Minibinder substitutions against a TF-B3 domain-containing protein

The target is a TF-B3 domain-containing protein from Salicaceae.

Target sequence: MAIFRKKLTSVDILKNLELPNDTRREALPPFQGAREIVIPIMFVEAEMTKVDVHCSCRSGRLEFRKGWIEIASRMNLNAGDVVTLHWEAQGGYKMRVRRSASRA

Starting binder: SFLRRVRRILREYQRNPDRPITRREFRRLIRLFFRLRRAYQRFLRAGGFPNVRLRRRFLDLFEEFADVYERYLNQ

Here is the predicted structure of the unmutated complex.
């Protein structure tokens, strides 16, 4: 089940990922009053690689903070790339990337 | 030397948390970040890092950049 899909901006790859407003929040682990939750995310392009990402909710906006830059760096994410987060009953949270036009 | 220089630059901002970061300084930090990221990627393409400590130094510096970026955006 797709949770969100976002075309990355330049700011997204420098600091934190701001999740789209239409993110399926009900598919994320519940916050239960906490300021942030930890989401273990697996990379589809990197076999058995998992990064714990800290997701916060601030002023009603969801944001990936700690762990996100490691993802962006490892997967060579750039502005214009499209990331999709999925939840799968047997595999958990998985992130897929569609690269923008072919690059060197 | 490059990593030491990056750390020195970032530490200067951390030591003066009340000093505003200028737009010119922010642009310089963005360029420095991408130089750091390219260096990290060159190690990955070459089959990894010579030791775990070097990889950790890169990751620590990425986190320090994120802290400085957050401060600039919130000032």
């Amino acid at each position: 089940m797709a949770i969100f899909r976002k075309k990355l901006t330049s700011v997204d790859i420098l600091k934190n990922l701001e999740l789209p407003n239409d993110t399926r929040r009900e598919a994320l682990p519940p916050f239960q009053g906490a300021r942030e939750i930890v989401i273990p995310i697996m990379f589809v392009e990197a076999e058995m690689t998992k990064v714990d990402v800290h997701c916060s909710c601030r002023s009603g906006r969801l944001e990936f903070r700690k762990g996100w830059i490691e993802i962006a760096s490892r997967m060579n994410l750039n502005a214009g790339d499209v990331v999709t987060l999925h939840w799968e009953a047997q595999g958990g949270y998985k992130m897929r990337v569609r690269r923008s036009a072919s690059r060197a | 030397s490059f990593l030491r220089r990056v750390r020195r630059i970032l530490r200067e901002y951390q030591r003066n948390p009340d000093r505003p970061i200028t737009r010119r300084e922010f642009r310089r930090l963005i360029r420095l970040f991408f130089r750091l990221r390219r260096a990290y990627q060159r190690f990955l393409r070459a089959g990894g890092f010579p030791n775990v400590r070097l990889r950790r130094r890169f990751l620590d510096l990425f986190e320090e950049f994120a802290d400085v970026y957050e401060r600039y955006l919130n000032q």

Nothing here was measured: all structures and outcomes come from computational prediction.

1. Q: The starting binder, the first baseline, cannot be placed reliably on the target, so the contacts of its Arg37, in helix 2, are unknown. Which way does predicted binding move with R37F?
A: Downward. The mutant's placement is also uncertain, so contacts cannot explain why an aromatic ring fares worse than arginine.

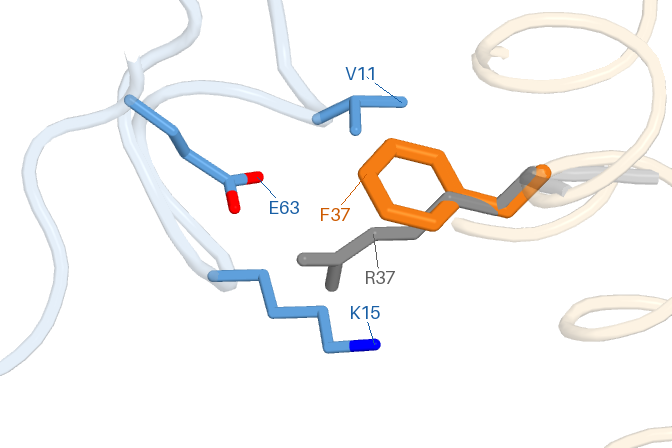
R37F near target Val11, Lys15 and Glu63, with the old binder overlaid on the new pose (old side chain gray, new one orange, target residues blue). In every panel, a dashed line is a polar contact in that particular model; a bond that most other predictions lack is treated as absent in the text.

2. Q: Binder Tyr40, a turn beyond Arg37, likewise has no assignable partners. Are R37D and Y40D together expected to increase affinity?
A: No; a decrease is expected. No dependable pose emerges. Aspartate is a poor helix former and may unsettle helix 2, but neither substitution can be singled out.

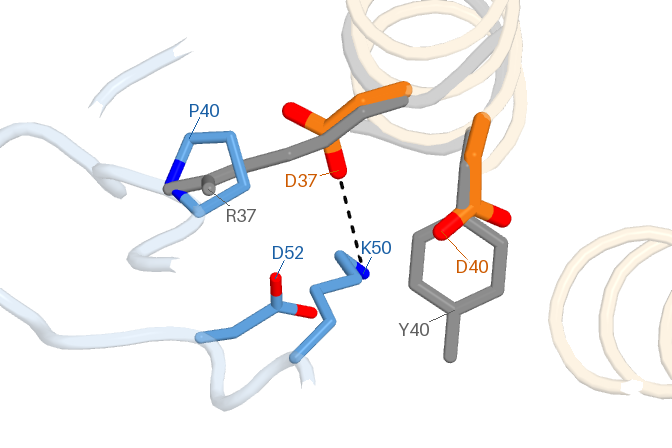
R37D and Y40D near target Pro40, Lys50 and Asp52, with the old binder overlaid on the new pose.

3. Q: Binder Phe62 lies in helix 3, its contacts also undefined. Going by the predictions, should F62D be avoided?
A: Yes, predicted binding drops. The complex remains unresolved, though trading a large hydrophobic ring for a small charged group could harm either the fold or a binding surface.

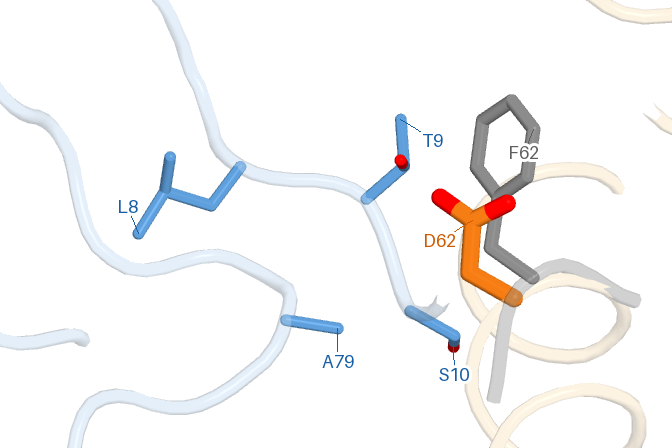
F62D near target Leu8, Thr9, Ser10 and Ala79, with the old binder overlaid on the new pose.

4. Q: Binder Tyr40 and Gln41 are helix 2 neighbors with no established contacts. Into which predicted bin does Y40W with Q41F fall: stronger binder, weaker binder or no change?
A: Weaker binder, as modelled. Extra aromatic bulk yields no reliable placement, leaving the cause open. The starting design remains the baseline.

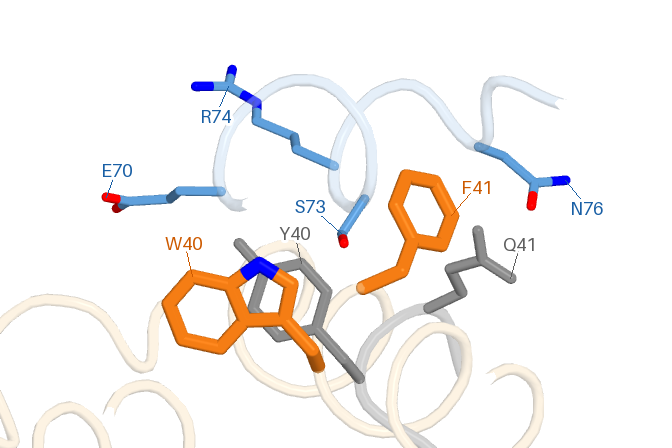
Y40W and Q41F beside target Glu70, Ser73, Arg74 and Asn76.

5. Q: Binder Phe49, in a loop, and Tyr69, in helix 3, have no known partners. Which way does predicted binding move with F49E and Y69F?
A: Sharply upward, and this mutant becomes the baseline. The binder now adopts a well-defined pose, with Glu49 forming a salt bridge to target Arg74 and Phe69 resting against target Leu14. The acid complements a positive charge, and removing the hydroxyl probably suits the ring to a nonpolar neighbor. Their separate shares of the gain are unknown.

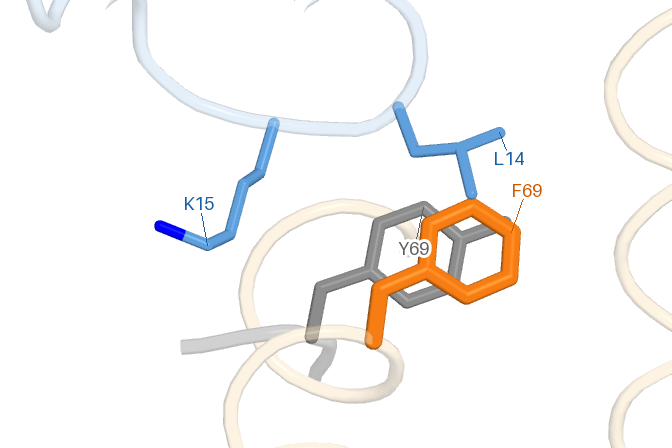
Y69F beside target Leu14 and Lys15.

6. Q: Binder Arg55, in helix 3, forms a salt bridge with target Glu70 but also lies near the positive target Arg74. Is R55H expected to increase affinity?
A: Yes, an increase is expected, and R55H is carried forward. His55 only grazes those residues, and binder Tyr40 loses its hydrogen bond to target Glu70. A shorter, mostly neutral side chain probably relieves enough repulsion from Arg74 to outweigh the losses.

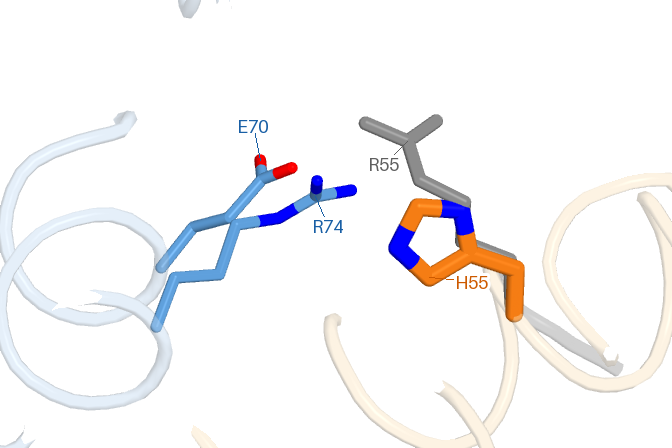
R55H beside target Glu70 and Arg74.

7. Q: Binder Arg37 lies against target Ser73 and Asn76, hydrogen bonding to the Asn76 side chain and the backbone of Asn76 and Leu77. In helix 3, binder Glu63 brushes target Lys66, and Phe69 meets target Leu14. Should the combination R37H, E63Q and F69Y be avoided?
A: Yes, predicted binding drops steeply. The pose becomes uncertain. Histidine may be too short for arginine's hydrogen bonds, and tyrosine returns a hydroxyl to a nonpolar contact, but the effects cannot be separated.

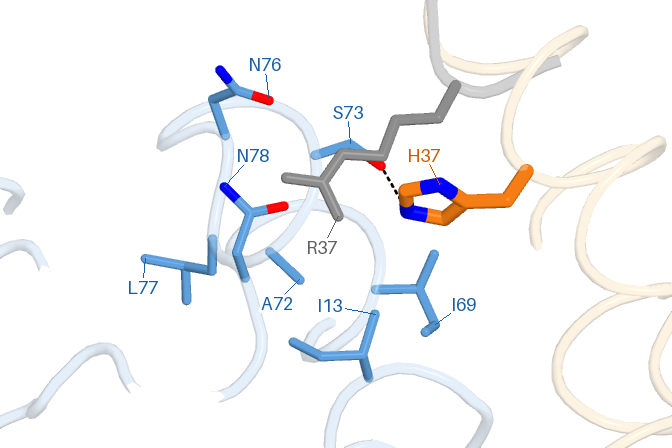
R37H with target residues including Ser73, Asn76, Leu77 and Asn78.

8. Q: Binder Arg37 holds the target's Asn76 loop, while binder Ala66 and Glu70, in helix 3, sit against target Lys15. Is the mutant with R37M, A66V and E70Y predicted to be stronger, weaker or unchanged?
A: A much weaker binder is predicted, with no trustworthy placement. Methionine cannot donate arginine's hydrogen bonds, and the larger valine and tyrosine may crowd Lys15. Any of these could contribute.

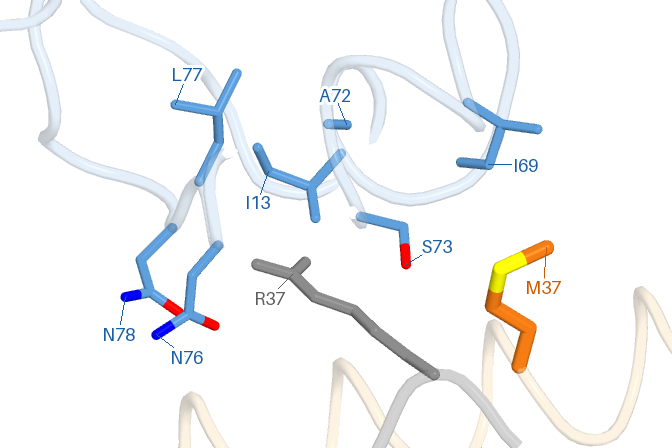
R37M with target residues including Ser73, Asn76, Leu77 and Asn78.

9. Q: Binder Gln41 hydrogen bonds to target Asn76 and the backbone of target Ser73. Which way does predicted binding move with Q41Y?
A: Far downward. Tyr41 keeps no consistent contact with the target. Its rigid ring probably cannot put a polar group where glutamine's amide fits.

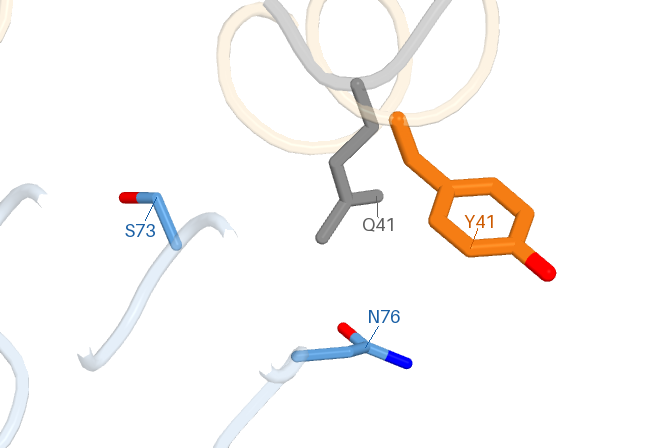
Q41Y beside target Ser73 and Asn76.

10. Q: Binder Phe69 leans on target Leu14. Is F69Q expected to increase affinity?
A: No; a large decrease is expected. Gln69 merely skims target Leu14 and Lys15, and the binder shifts position. Made alone, this substitution suggests that a hydrophobic ring here helps anchor the complex.

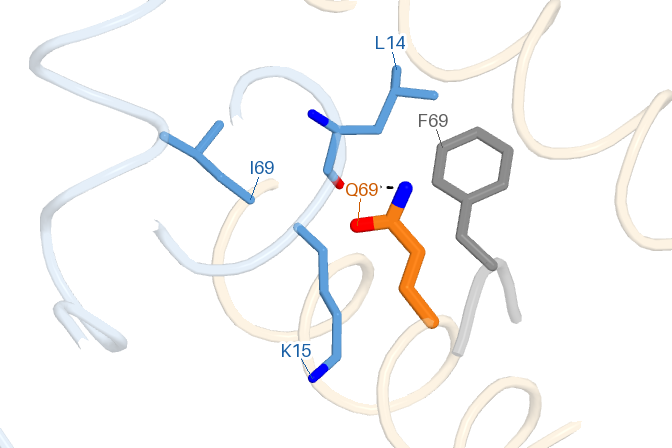
F69Q beside target Leu14, Lys15 and Ile69.

11. Q: Binder Ile30, in helix 2, contacts target Leu14, whereas Ala39 in the same helix and Arg57 in helix 3 have no lasting target partners. Should I30V with A39R and R57Q be avoided?
A: No, the set boosts predicted binding, and all three join the baseline. Val30 still meets Leu14, while Arg39 and Gln57 stay off the interface. Binder Phe34 gains packing against Leu14, and Arg37 gains a hydrogen bond to target Asn78. Helix 2 may seat better, though no single substitution can take the credit.

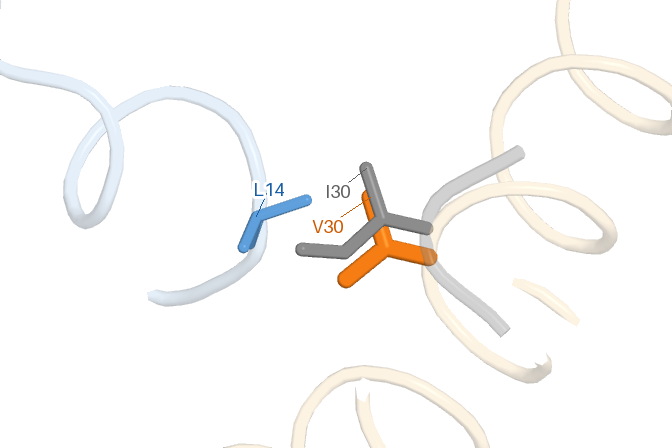
I30V beside target Leu14.

12. Q: Binder Leu44, in helix 2, rests on target Arg74. In helix 3, Leu59 meets target Glu70, and the binder's own Glu70 grazes target Lys15, Asn16 and Arg65. Which predicted bin fits L44R, L59A and E70D together: stronger, weaker or no change?
A: Weaker, by prediction. Arg44 pairs with target Glu47 and hydrogen bonds to the Arg74 backbone, Ala59 still meets target Glu70, and Asp70 forms a salt bridge with target Lys15. Among other rearrangements, however, binder Glu49 loses its salt bridge to Arg74 and Gln41 its hydrogen bond to target Asn76. The lost interactions may matter more than the new ones.

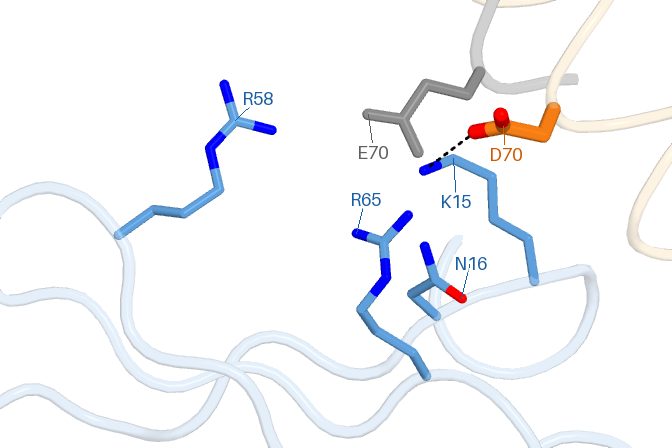
E70D beside target Lys15, Asn16, Arg58 and Arg65.

13. Q: Binder Phe34 covers target Ile13 and Leu14, and Phe62 sits against target Ile69. Which way does predicted binding move with F34M and F62L?
A: Nowhere; it stays roughly flat, and the baseline stands. Leu62 keeps the Ile69 contact, suggesting that another hydrophobic residue can serve. Met34 only brushes target Asn78, a loss perhaps offset by a new hydrogen bond from binder Glu63 to the target's Gly67 backbone, although binder Glu70 also nears the like-charged target Glu63.

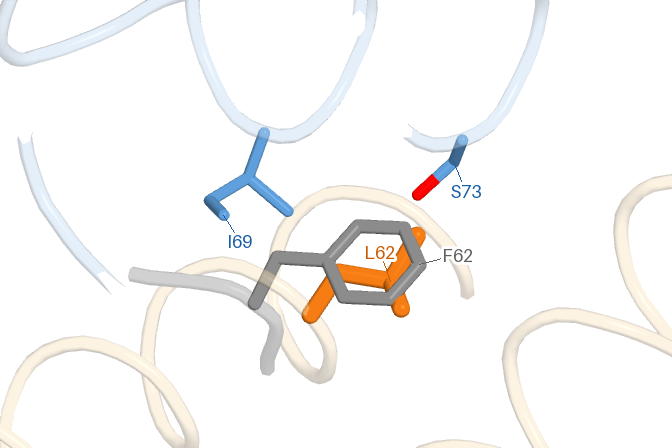
F62L beside target Ile69 and Ser73.

14. Q: Binder Gln41 still hydrogen bonds to the target's Ser73 backbone and Asn76. Is Q41E expected to increase affinity?
A: No; a large decrease is expected. Glu41 retains only a glancing contact with Asn76. Glutamate has nearly glutamine's shape, but it is charged and cannot donate a hydrogen bond to a backbone carbonyl, which probably explains the loss.

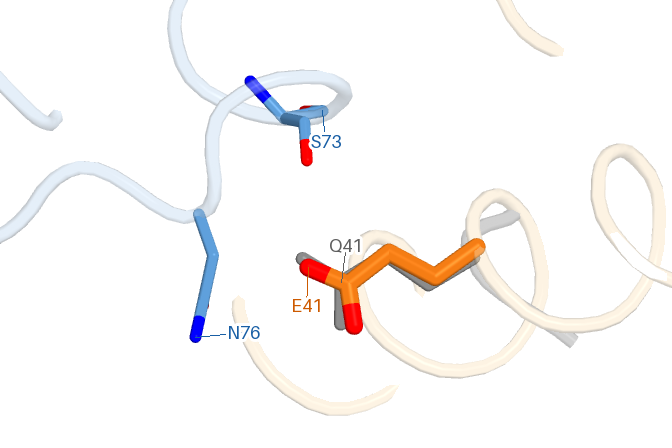
Q41E beside target Ser73 and Asn76.

15. Q: Binder Leu73, late in helix 3, contacts target Val11 and Lys15. Should L73F be avoided?
A: Not necessarily; it is predicted to be about neutral, though it is not carried forward. Phe73 keeps those contacts and also reaches target Leu14. Leucine apparently supplies enough hydrophobic surface already.

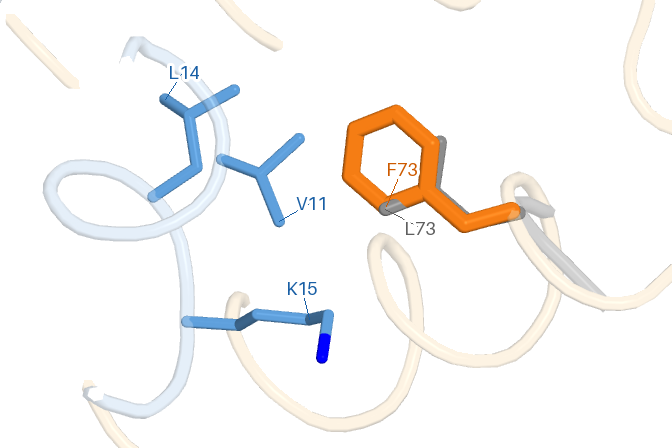
L73F beside target Val11, Leu14 and Lys15.

16. Q: Binder Glu25, Leu36 and Arg39, all in helix 2, make no persistent target contact. Is the mutant with E25Q, L36A and R39A predicted to be stronger, weaker or unchanged?
A: Much weaker, as modelled, and the binder can no longer be placed reliably. Direct contacts do not explain this. Earlier baselines held a pose with Ala39, so an effect of the other substitutions on the fold is plausible but unproven.

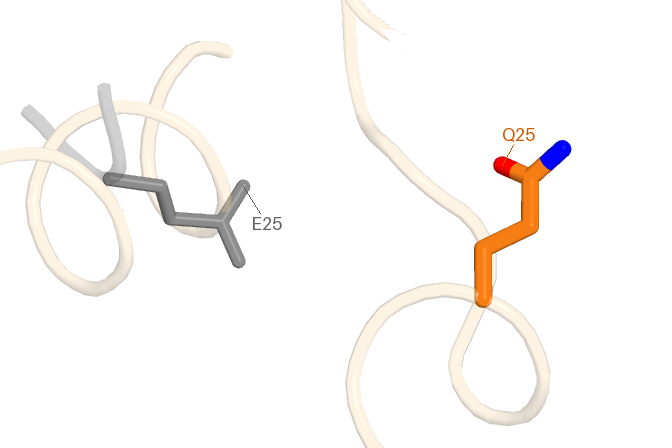
E25Q, with the mutant overlaid on the baseline's pose and no target residue near enough to draw.

The best design overall is mutant 11, which carries I30V, A39R, F49E, R55H, R57Q and Y69F. Its interface is confidently modelled, and it is predicted to bind far better than the start.

Final binder: SFLRRVRRILREYQRNPDRPITRREFRRLVRLFFRLRRRYQRFLRAGGEPNVRLHRQFLDLFEEFADVFERYLNQ

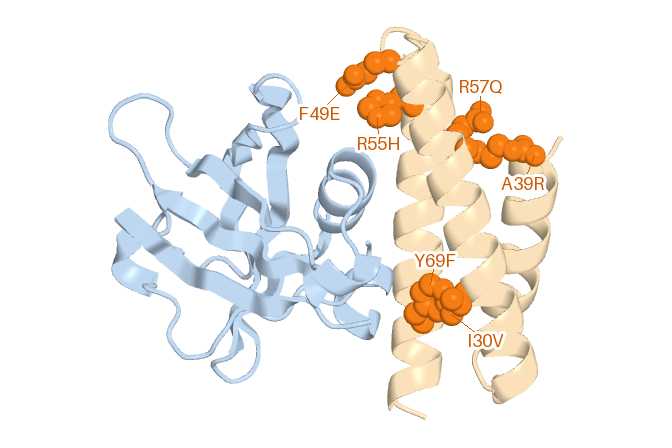
The final complex, with the target pale blue, the binder pale orange and side chains that differ from the start as orange spheres.

The predictions favor a hydrophobic face around target Leu14, supplied by binder Phe26, Val30, Phe33, Phe34 and Phe69, with the clearest evidence for a nonpolar ring at 69. Binder positions 62, against target Ile69, and 73, against target Val11 and Lys15, appear to accept leucine or phenylalanine.

Along target Ser73 to Asn78, they favor hydrogen bond donors: glutamine at binder position 41 and, less cleanly tested, arginine at 37. Near target Arg74, they favor an acid at binder position 49 and a mostly neutral side chain at 55.

They argue against tyrosine or glutamate at binder position 41, glutamine at 69, and new salt bridges that come at the expense of the Gln41 and Glu49 contacts. Helix 2 residues away from the target should not be assumed free to change.